Scientist: The target is a nucleoid-associated protein from Pelotomaculum, and the binder is an 85-residue minibinder.

Target sequence: MTGNMGEIFSEMQNLQQELKNKTVEVSEGDGAFSVVINGHQEVLAVKLDPAALSAENAEQLQNTVAVAINRAIWESKQMLKYELSKITGGLNLPNFPGLF

Starting design: SSGRPRTPREDEEFVRMLERNLARVRRLARRTRGALALRTLAIMESPILDWKARVEAGDQEVDVEDVKEVLRLGMEAYAKIVAMD

Folding the sequences together gives this model.
């Protein structure tokens, strides 16, 4: 147990540094809206198809944007869970309230 | 590590050190928001509980200096992760 704990702690520090470079991209509404966020949940890019821009479709576009952003946040959390499982795979750790 | 058994007094001091560290980890967890910082505290808490139970059961293989080093590394990692946030 104690022999590999230092390596695990070092890998946790490395992951914290690298999260800004780990990204997810989500597209919704058949390409009407796309967003890229990183592992710190910072928005890096947004793309809006000009063909989706009309007063007639504004409510639908707003809903599409909300869906895309929520999905990107969810996928960013799943990516972090995956990276953590690679570092701590096989350990049975207690859950802290509010951790994922 | 040395080959001599710990005395009952040394075991009591070891358990008290583990209890202080467990309380510290739990205090930090209640006010920590970052996911990796929280996970780092969890990685520290689990072995503290195991070490305490083993020392209370008379296990002489749990080495106090190894435990102190792991806890030092864990707290150092925690502090660095929080500072990056």
């Amino acid at each position: 147990m104690t022999g590999n704990m230092g390596e695990i702690f070092s890998e946790m520090q490395n992951l914290q540094q690298e999260l800004k470079n780990k990204t997810v991209e989500v597209s919704e509404g058949d390409g009407a809206f796309s967003v890229v966020i990183n592992g710190h949940q910072e928005v890096l890019a947004v793309k809006l198809d000009p063909a989706a821009l009309s007063a007639e479709n504004a409510e639908q576009l707003q809903n599409t944007v909300a869906v895309a952003i929520n999905r990107a946040i969810w996928e960013s959390k799943q990516m972090l869970k995956y990276e953590l499982s690679k570092i701590t795979g096989g350990l049975n750790l207690p859950n802290f309230p509010g951790l994922f | 590590s040395s080959g001599r058994p710990r005395t009952p007094r040394e075991d009591e001091e070891f358990v008290r050190m583990l209890e202080r560290n467990l309380a510290r980890v739990r205090r930090l967890a209640r006010r920590t928001r970052g996911a990796l910082a929280l996970r780092t505290l969890a990685i520290m808490e689990s072995p503290i509980l195991d070490w305490k139970a083993r020392v209370e059961a008379g296990d002489q293989e749990v080495d106090v200096e190894d435990v102190k080093e792991v806890l030092r590394l864990g707290m150092e990692a925690y502090a660095k992760i929080v500072a990056m946030d």

How does the design sit?

Colleague: All structures and binding outcomes here are computed, not measured. The binder's second helix lays Leu36, Arg39 and Ile43 across a largely hydrophobic surface that includes target Phe9, Met12 and Leu84. Its third helix follows the target from Thr2 to Gln17, while binder Ala29, Ala42 and Glu45 meet Phe96 in a target loop. This design is our first baseline.

Scientist: The first step mutates binder isoleucine 43 to methionine and isoleucine 81 to threonine. Is that favourable or unfavourable for binding?

Colleague: Strongly unfavourable, by prediction. In the baseline, Ile43 nestles against target Ile8, Phe9, Met12 and Thr88, and Ile81 against target Met12, Gln13 and Gln16. The variant cannot be placed reliably, so its contacts are unknown. A more flexible chain at 43 and a smaller, polar one at 81 may loosen the fit around Met12, but their effects can't be separated. The baseline stays.

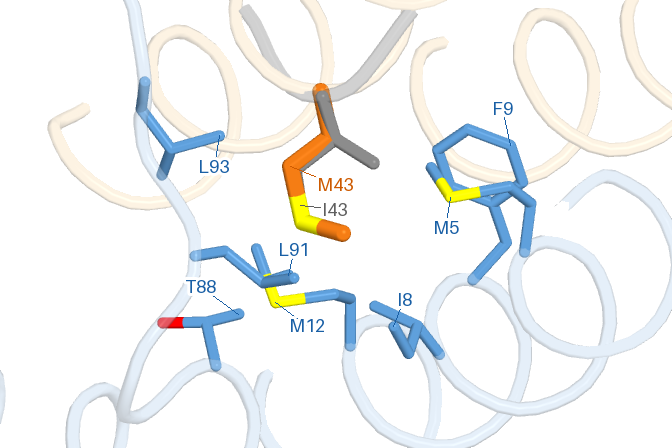
Isoleucine 43 to methionine near target Ile8, Phe9, Met12 and Thr88, with the old side chain gray, the new one orange and target residues blue. Only one of the repeated predictions is pictured each time, with dashes for its possible hydrogen bonds; the text follows the consensus of the predictions, so the two can differ.

Scientist: Does isoleucine 81 to arginine, alone, make the association less stable?

Colleague: Yes, it is predicted to be far less stable, and we keep the baseline. Again no dependable pose emerges. Arginine is long and charged, and may be hard to accommodate where the third helix passes target Met12, Gln13 and Gln16.

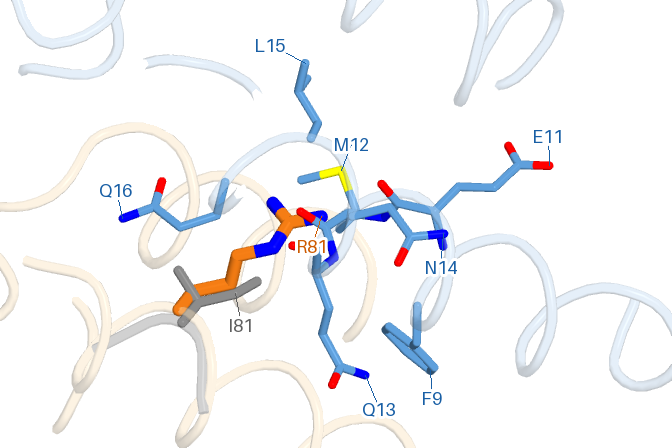
Isoleucine 81 to arginine, laid onto the earlier design's pose, near target Met12, Gln13 and Gln16.

Scientist: Is valine 70 to glycine a gain-of-affinity mutation?

Colleague: No, it reduces predicted affinity and is dropped. Val70, in the binder's third helix, rests on target Thr2 and Met5, whereas glycine only grazes those residues and Phe9. Removing the side chain probably costs hydrophobic packing, and may also loosen the helix.

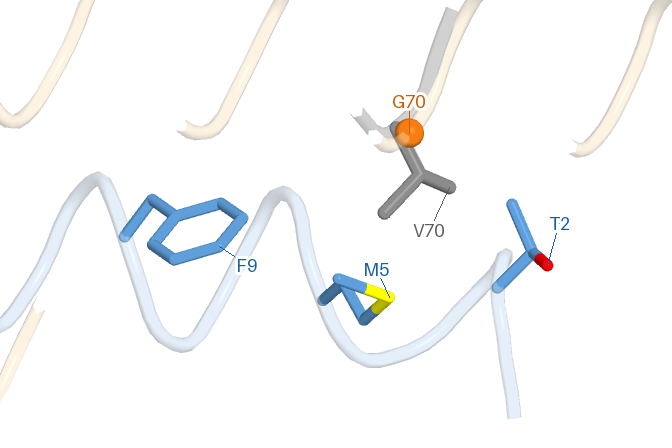
Valine 70 to glycine beside target Thr2, Met5 and Phe9.

Scientist: What is the predicted consequence of alanine 29 to leucine with leucine 36 to phenylalanine?

Colleague: Decline. In the binder's first helix, Leu29 loses alanine's contact with target Phe96. Phe36 meets the same target residues as leucine did: Met12, Leu15, Gln16, Leu19, Leu80 and Leu84. Elsewhere, binder Arg39 leaves target Leu93, and binder Ile81 leaves target Met12. Extra bulk at either site may shift the fit. Neither mutation is kept.

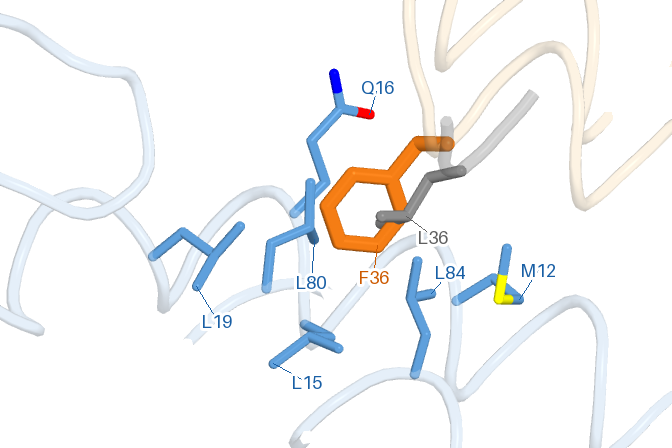
Leucine 36 to phenylalanine among target Met12, Leu15, Gln16, Leu19, Leu80 and Leu84.

Scientist: Is isoleucine 43 to valine, with isoleucine 81 to threonine, favourable or unfavourable?

Colleague: Unfavourable in the prediction, so the baseline holds. Val43 keeps target Ile8 and Phe9 and adds Leu91, but gives up Met12 and Thr88. Thr81 only brushes target Met12 and Gln16, and binder Leu36 loses target Leu19 and Leu80. New hydrogen bonds, from binder Arg39 to target Thr88 and binder Lys80 to target Gln13, apparently don't make up for the thinner packing.

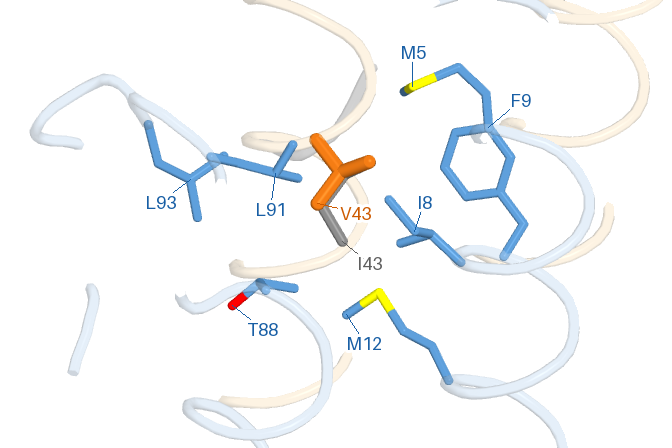
Isoleucine 43 to valine near target Ile8, Phe9, Met12, Thr88 and Leu91.

Scientist: Do leucine 36 to asparagine and glycine 74 to methionine destabilize the association?

Colleague: Yes, the modelled association becomes much less stable, and both are dropped. There is no trustworthy pose to inspect. Asparagine would put a polar amide against the target's leucine-rich patch, while methionine adds bulk where binder Gly74 just skims target Phe9. Either could be responsible.

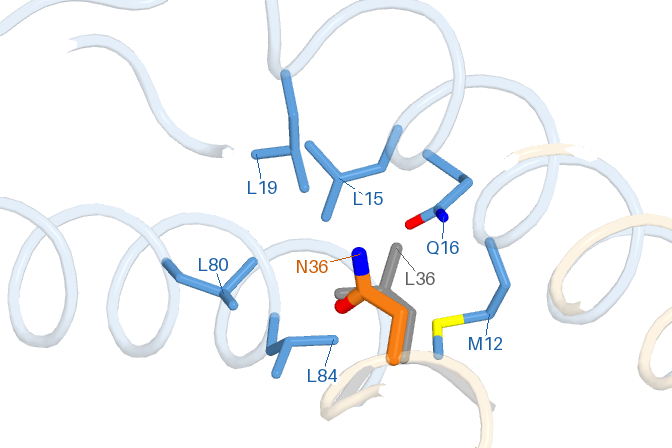
Leucine 36 to asparagine, laid onto the earlier design's pose, near target Met12, Leu15, Leu19, Leu80 and Leu84.

Scientist: Does alanine 42 to tryptophan with methionine 84 to serine gain affinity?

Colleague: No, predicted affinity is about unchanged. Trp42 keeps alanine's contact with target Phe96 and also reaches Leu99. Binder Ser84 forms hydrogen bonds to target Gln16 and Gln17, where methionine simply lay against them. Both mutations may be tolerated, or their effects may cancel. The starting design remains the baseline.

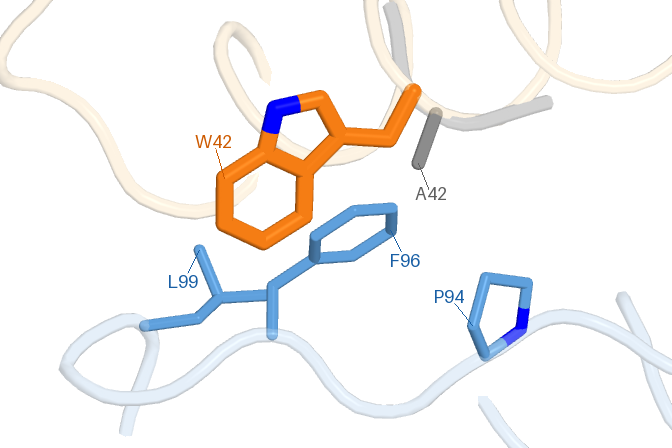
Alanine 42 to tryptophan beside target Pro94, Phe96 and Leu99.

Scientist: Give me a verdict on arginine 39 to alanine.

Colleague: Improvement, as predicted. Arg39, in the binder's second helix, lies against target Met12, Leu84, Leu93 and Leu99. Alanine touches only Leu84, and binder Leu38 gains target Gly98. All four of arginine's partners are hydrophobic, so the likely benefit is removing a bulky, charged group from surroundings that cannot compensate its charge. This variant becomes the baseline.

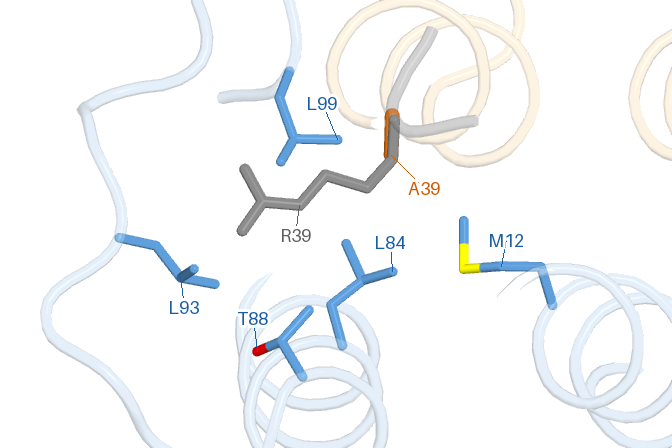
Arginine 39 to alanine among target Met12, Leu84, Thr88, Leu93 and Leu99.

Scientist: On that baseline, are alanine 35 to valine and leucine 36 to valine favourable or unfavourable?

Colleague: Favourable for predicted binding. Ala35 hardly reaches target Leu80 and Leu99, but Val35 settles onto Leu80. Val36 retains target Met12, Leu15 and Gln16 while releasing Leu84, and binder Ala42 picks up target Leu93. Spreading hydrophobic bulk across the two neighbours may seat the helix better, though neither earns the credit alone. Both join Ala39 in the baseline.

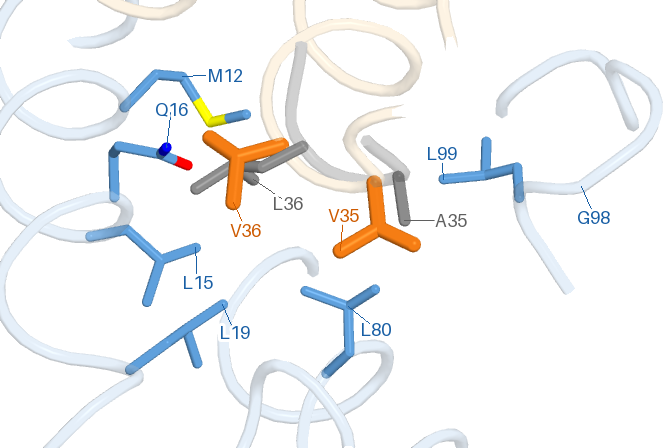
Alanine 35 to valine and leucine 36 to valine near target Met12, Leu15, Gln16 and Leu80.

Scientist: Does methionine 44 to glutamine with alanine 77 to proline make the complex less stable?

Colleague: Yes, far less stable in the prediction, so neither is kept. Gln44 still meets target Phe9, but Pro77 loses alanine's contact with that ring and scarcely reaches target Gln13. Elsewhere, contacts with target Ile8, Leu93 and Phe96 are lost as others form with Met5, Phe9 and Phe100. Proline may distort the third helix, and glutamine is a more polar partner for Phe9.

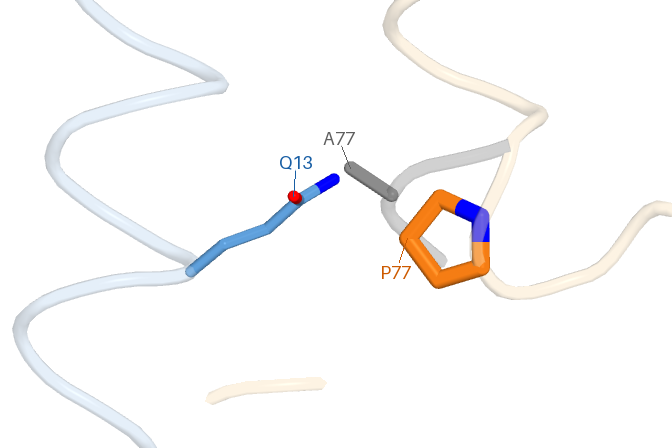
Alanine 77 to proline beside target Gln13, with the old binder laid onto the new pose.

Scientist: Is serine 46 to glycine a gain-of-affinity mutation?

Colleague: No, computed affinity is essentially the same, and serine stays. It only skims target Asn92, and glycine makes no lasting contact. Binder Ala42 and Ile43 lose some packing on the target loop, while binder Val35 gains target Phe100. The serine side chain seems to contribute little in this baseline.

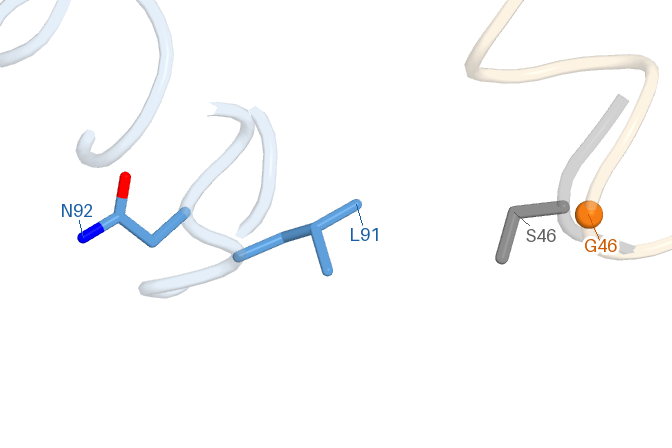
Serine 46 to glycine beside target Leu91 and Asn92.

Scientist: What is the expected effect on binding of phenylalanine 14 to leucine with leucine 73 to glutamate?

Colleague: None. Position 14, in the binder's first helix, has no persistent target contact either way. Glu73 lies against target Phe9 as leucine did, perhaps through its methylene groups, with the charge left exposed. Binder Ile43 loses target Leu93 and binder Val70 loses target Thr2, at no evident net cost. The baseline is unchanged.

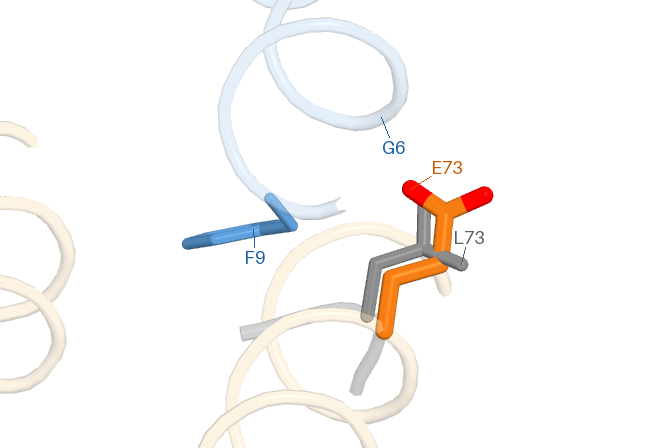
Leucine 73 to glutamate near target Gly6 and Phe9.

Scientist: Is leucine 38 to glutamine with valine 70 to glutamine favourable or unfavourable?

Colleague: It is predicted to be unfavourable, and we leave it behind. Leu38 covers target Phe96, Gly98 and Leu99, whereas Gln38 merely brushes Leu99. Gln70 keeps target Met5 but loses Thr2. Binder Ala29 and Leu41 also come off target Phe96, and binder Ala42 off target Leu93. Polar amides probably suit these mostly nonpolar surfaces poorly, although the step doesn't isolate either site.

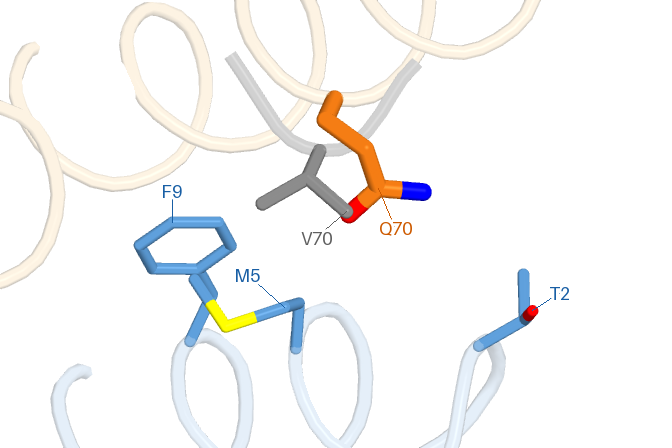
Valine 70 to glutamine beside target Thr2, Met5 and Phe9.

Scientist: Do leucine 41 to valine and methionine 44 to tyrosine make the association less stable?

Colleague: Yes, modelled stability falls, so the baseline stands. The shorter Val41 no longer reaches target Phe96, while Tyr44 stays against target Phe9. Binder Leu38, Ala42 and Ile43 lose target Phe96, Leu93 and Ile8, respectively. A looser hold on the loop is a plausible cause, but tyrosine's bulk could also disturb the second helix.

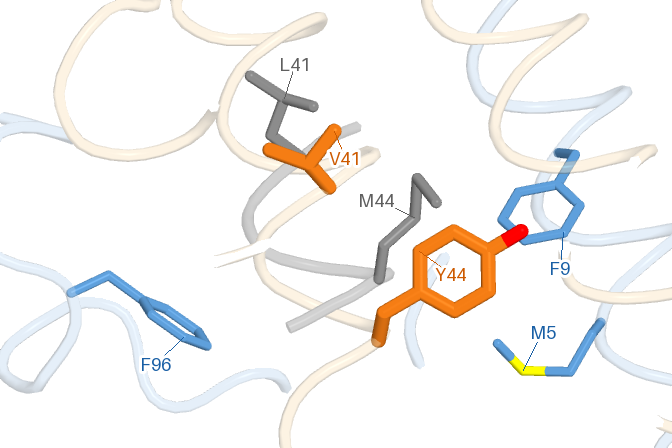
Leucine 41 to valine and methionine 44 to tyrosine with target Met5, Phe9 and Phe96.

Scientist: Does glutamate 45 to alanine with leucine 73 to phenylalanine raise affinity?

Colleague: No, predicted affinity drops sharply, and neither carries forward. In the baseline, Glu45 rests on target Pro94 and Phe96, and Leu73 on target Phe9. Alanine might remove support for the loop, or phenylalanine might crowd Phe9. The variant's placement is too uncertain for contacts to settle it.

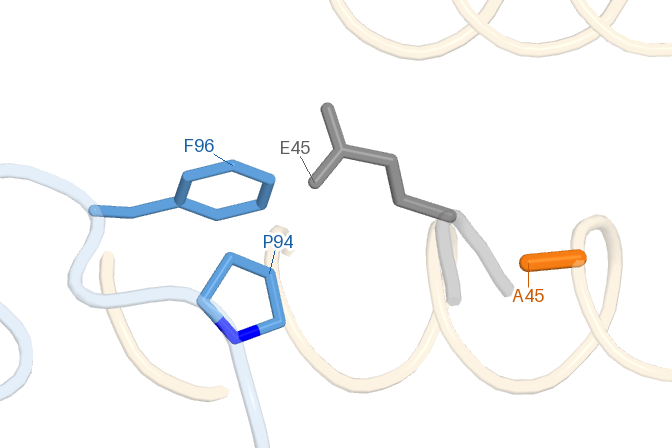
Glutamate 45 to alanine, laid onto the earlier design's pose, beside target Pro94 and Phe96.

Scientist: What verdict describes isoleucine 81 to glycine with aspartate 85 to glutamate?

Colleague: Improvement, according to the prediction, and both enter the baseline. Gly81 gives up isoleucine's packing on target Met12, Gln13 and Gln16, only grazing the last. The binder's terminal residue 85 just brushes Gln16 before and after. Elsewhere, binder Val25 gains target Phe96, and binder Ser46 meets target Leu91 and hydrogen-bonds to the backbone of target Asn92. Binder Ala42 loses target Leu93, and binder Ala77 loses target Gln13. Less bulk at 81 may let the binder settle toward the loop, which would fit arginine's poor showing there. Threonine appears only alongside mutations at 43, so it doesn't test that idea, and Glu85 may contribute too.

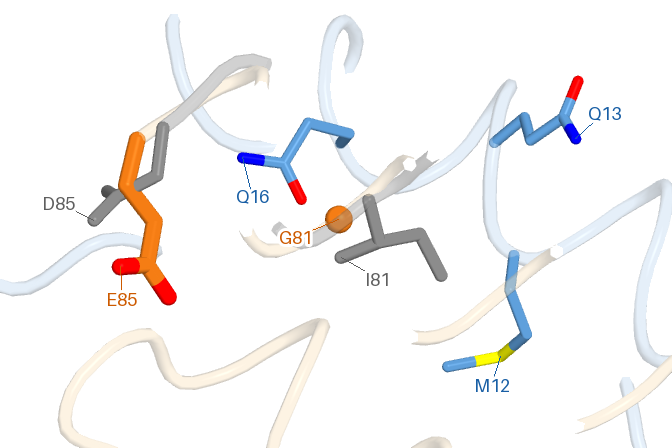
Isoleucine 81 to glycine and aspartate 85 to glutamate near target Met12, Gln13 and Gln16.

Scientist: Which design ranks best overall?

Colleague: The one carrying Val35, Val36, Ala39, Gly81 and Glu85. Its predicted binding is far better than the starting design's, and its interface is modelled with confidence.

Final design: SSGRPRTPREDEEFVRMLERNLARVRRLARRTRGVVALATLAIMESPILDWKARVEAGDQEVDVEDVKEVLRLGMEAYAKGVAME

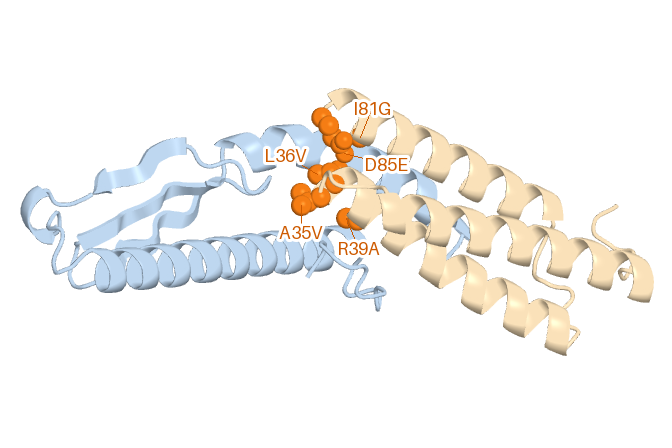
The whole final complex, with the target pale blue, the binder pale orange and side chains that differ from the start as orange spheres.

Scientist: So what does this target want from a binder?

Colleague: The predictions favour a mostly hydrophobic second helix with carefully sized side chains. Binder Ile43 spans target Ile8, Phe9, Met12, Thr88 and Leu93, with binder Thr40 and Met44 also on Phe9. Valines at 35 and 36 cover target Leu80, Met12 and Gln16, and a small alanine suits 39. Around target Phe96, they favour nonpolar Val25, Ala29, Leu38 and Leu41 on the binder, plus the long side chain of Glu45, while 42 appears to accept more bulk. In the third helix, they favour valine at 70 against target Thr2 and Met5, alanine at 77, and glycine at 81 when paired with Glu85.

The clearest things to avoid are arginine at 39 or 81 and glycine at 70. Less certainly, because they come from paired mutations, the predictions also disfavour polar amides at 36, 38, 44 and 70, proline at 77, and shorter side chains at 41, 43 and 45.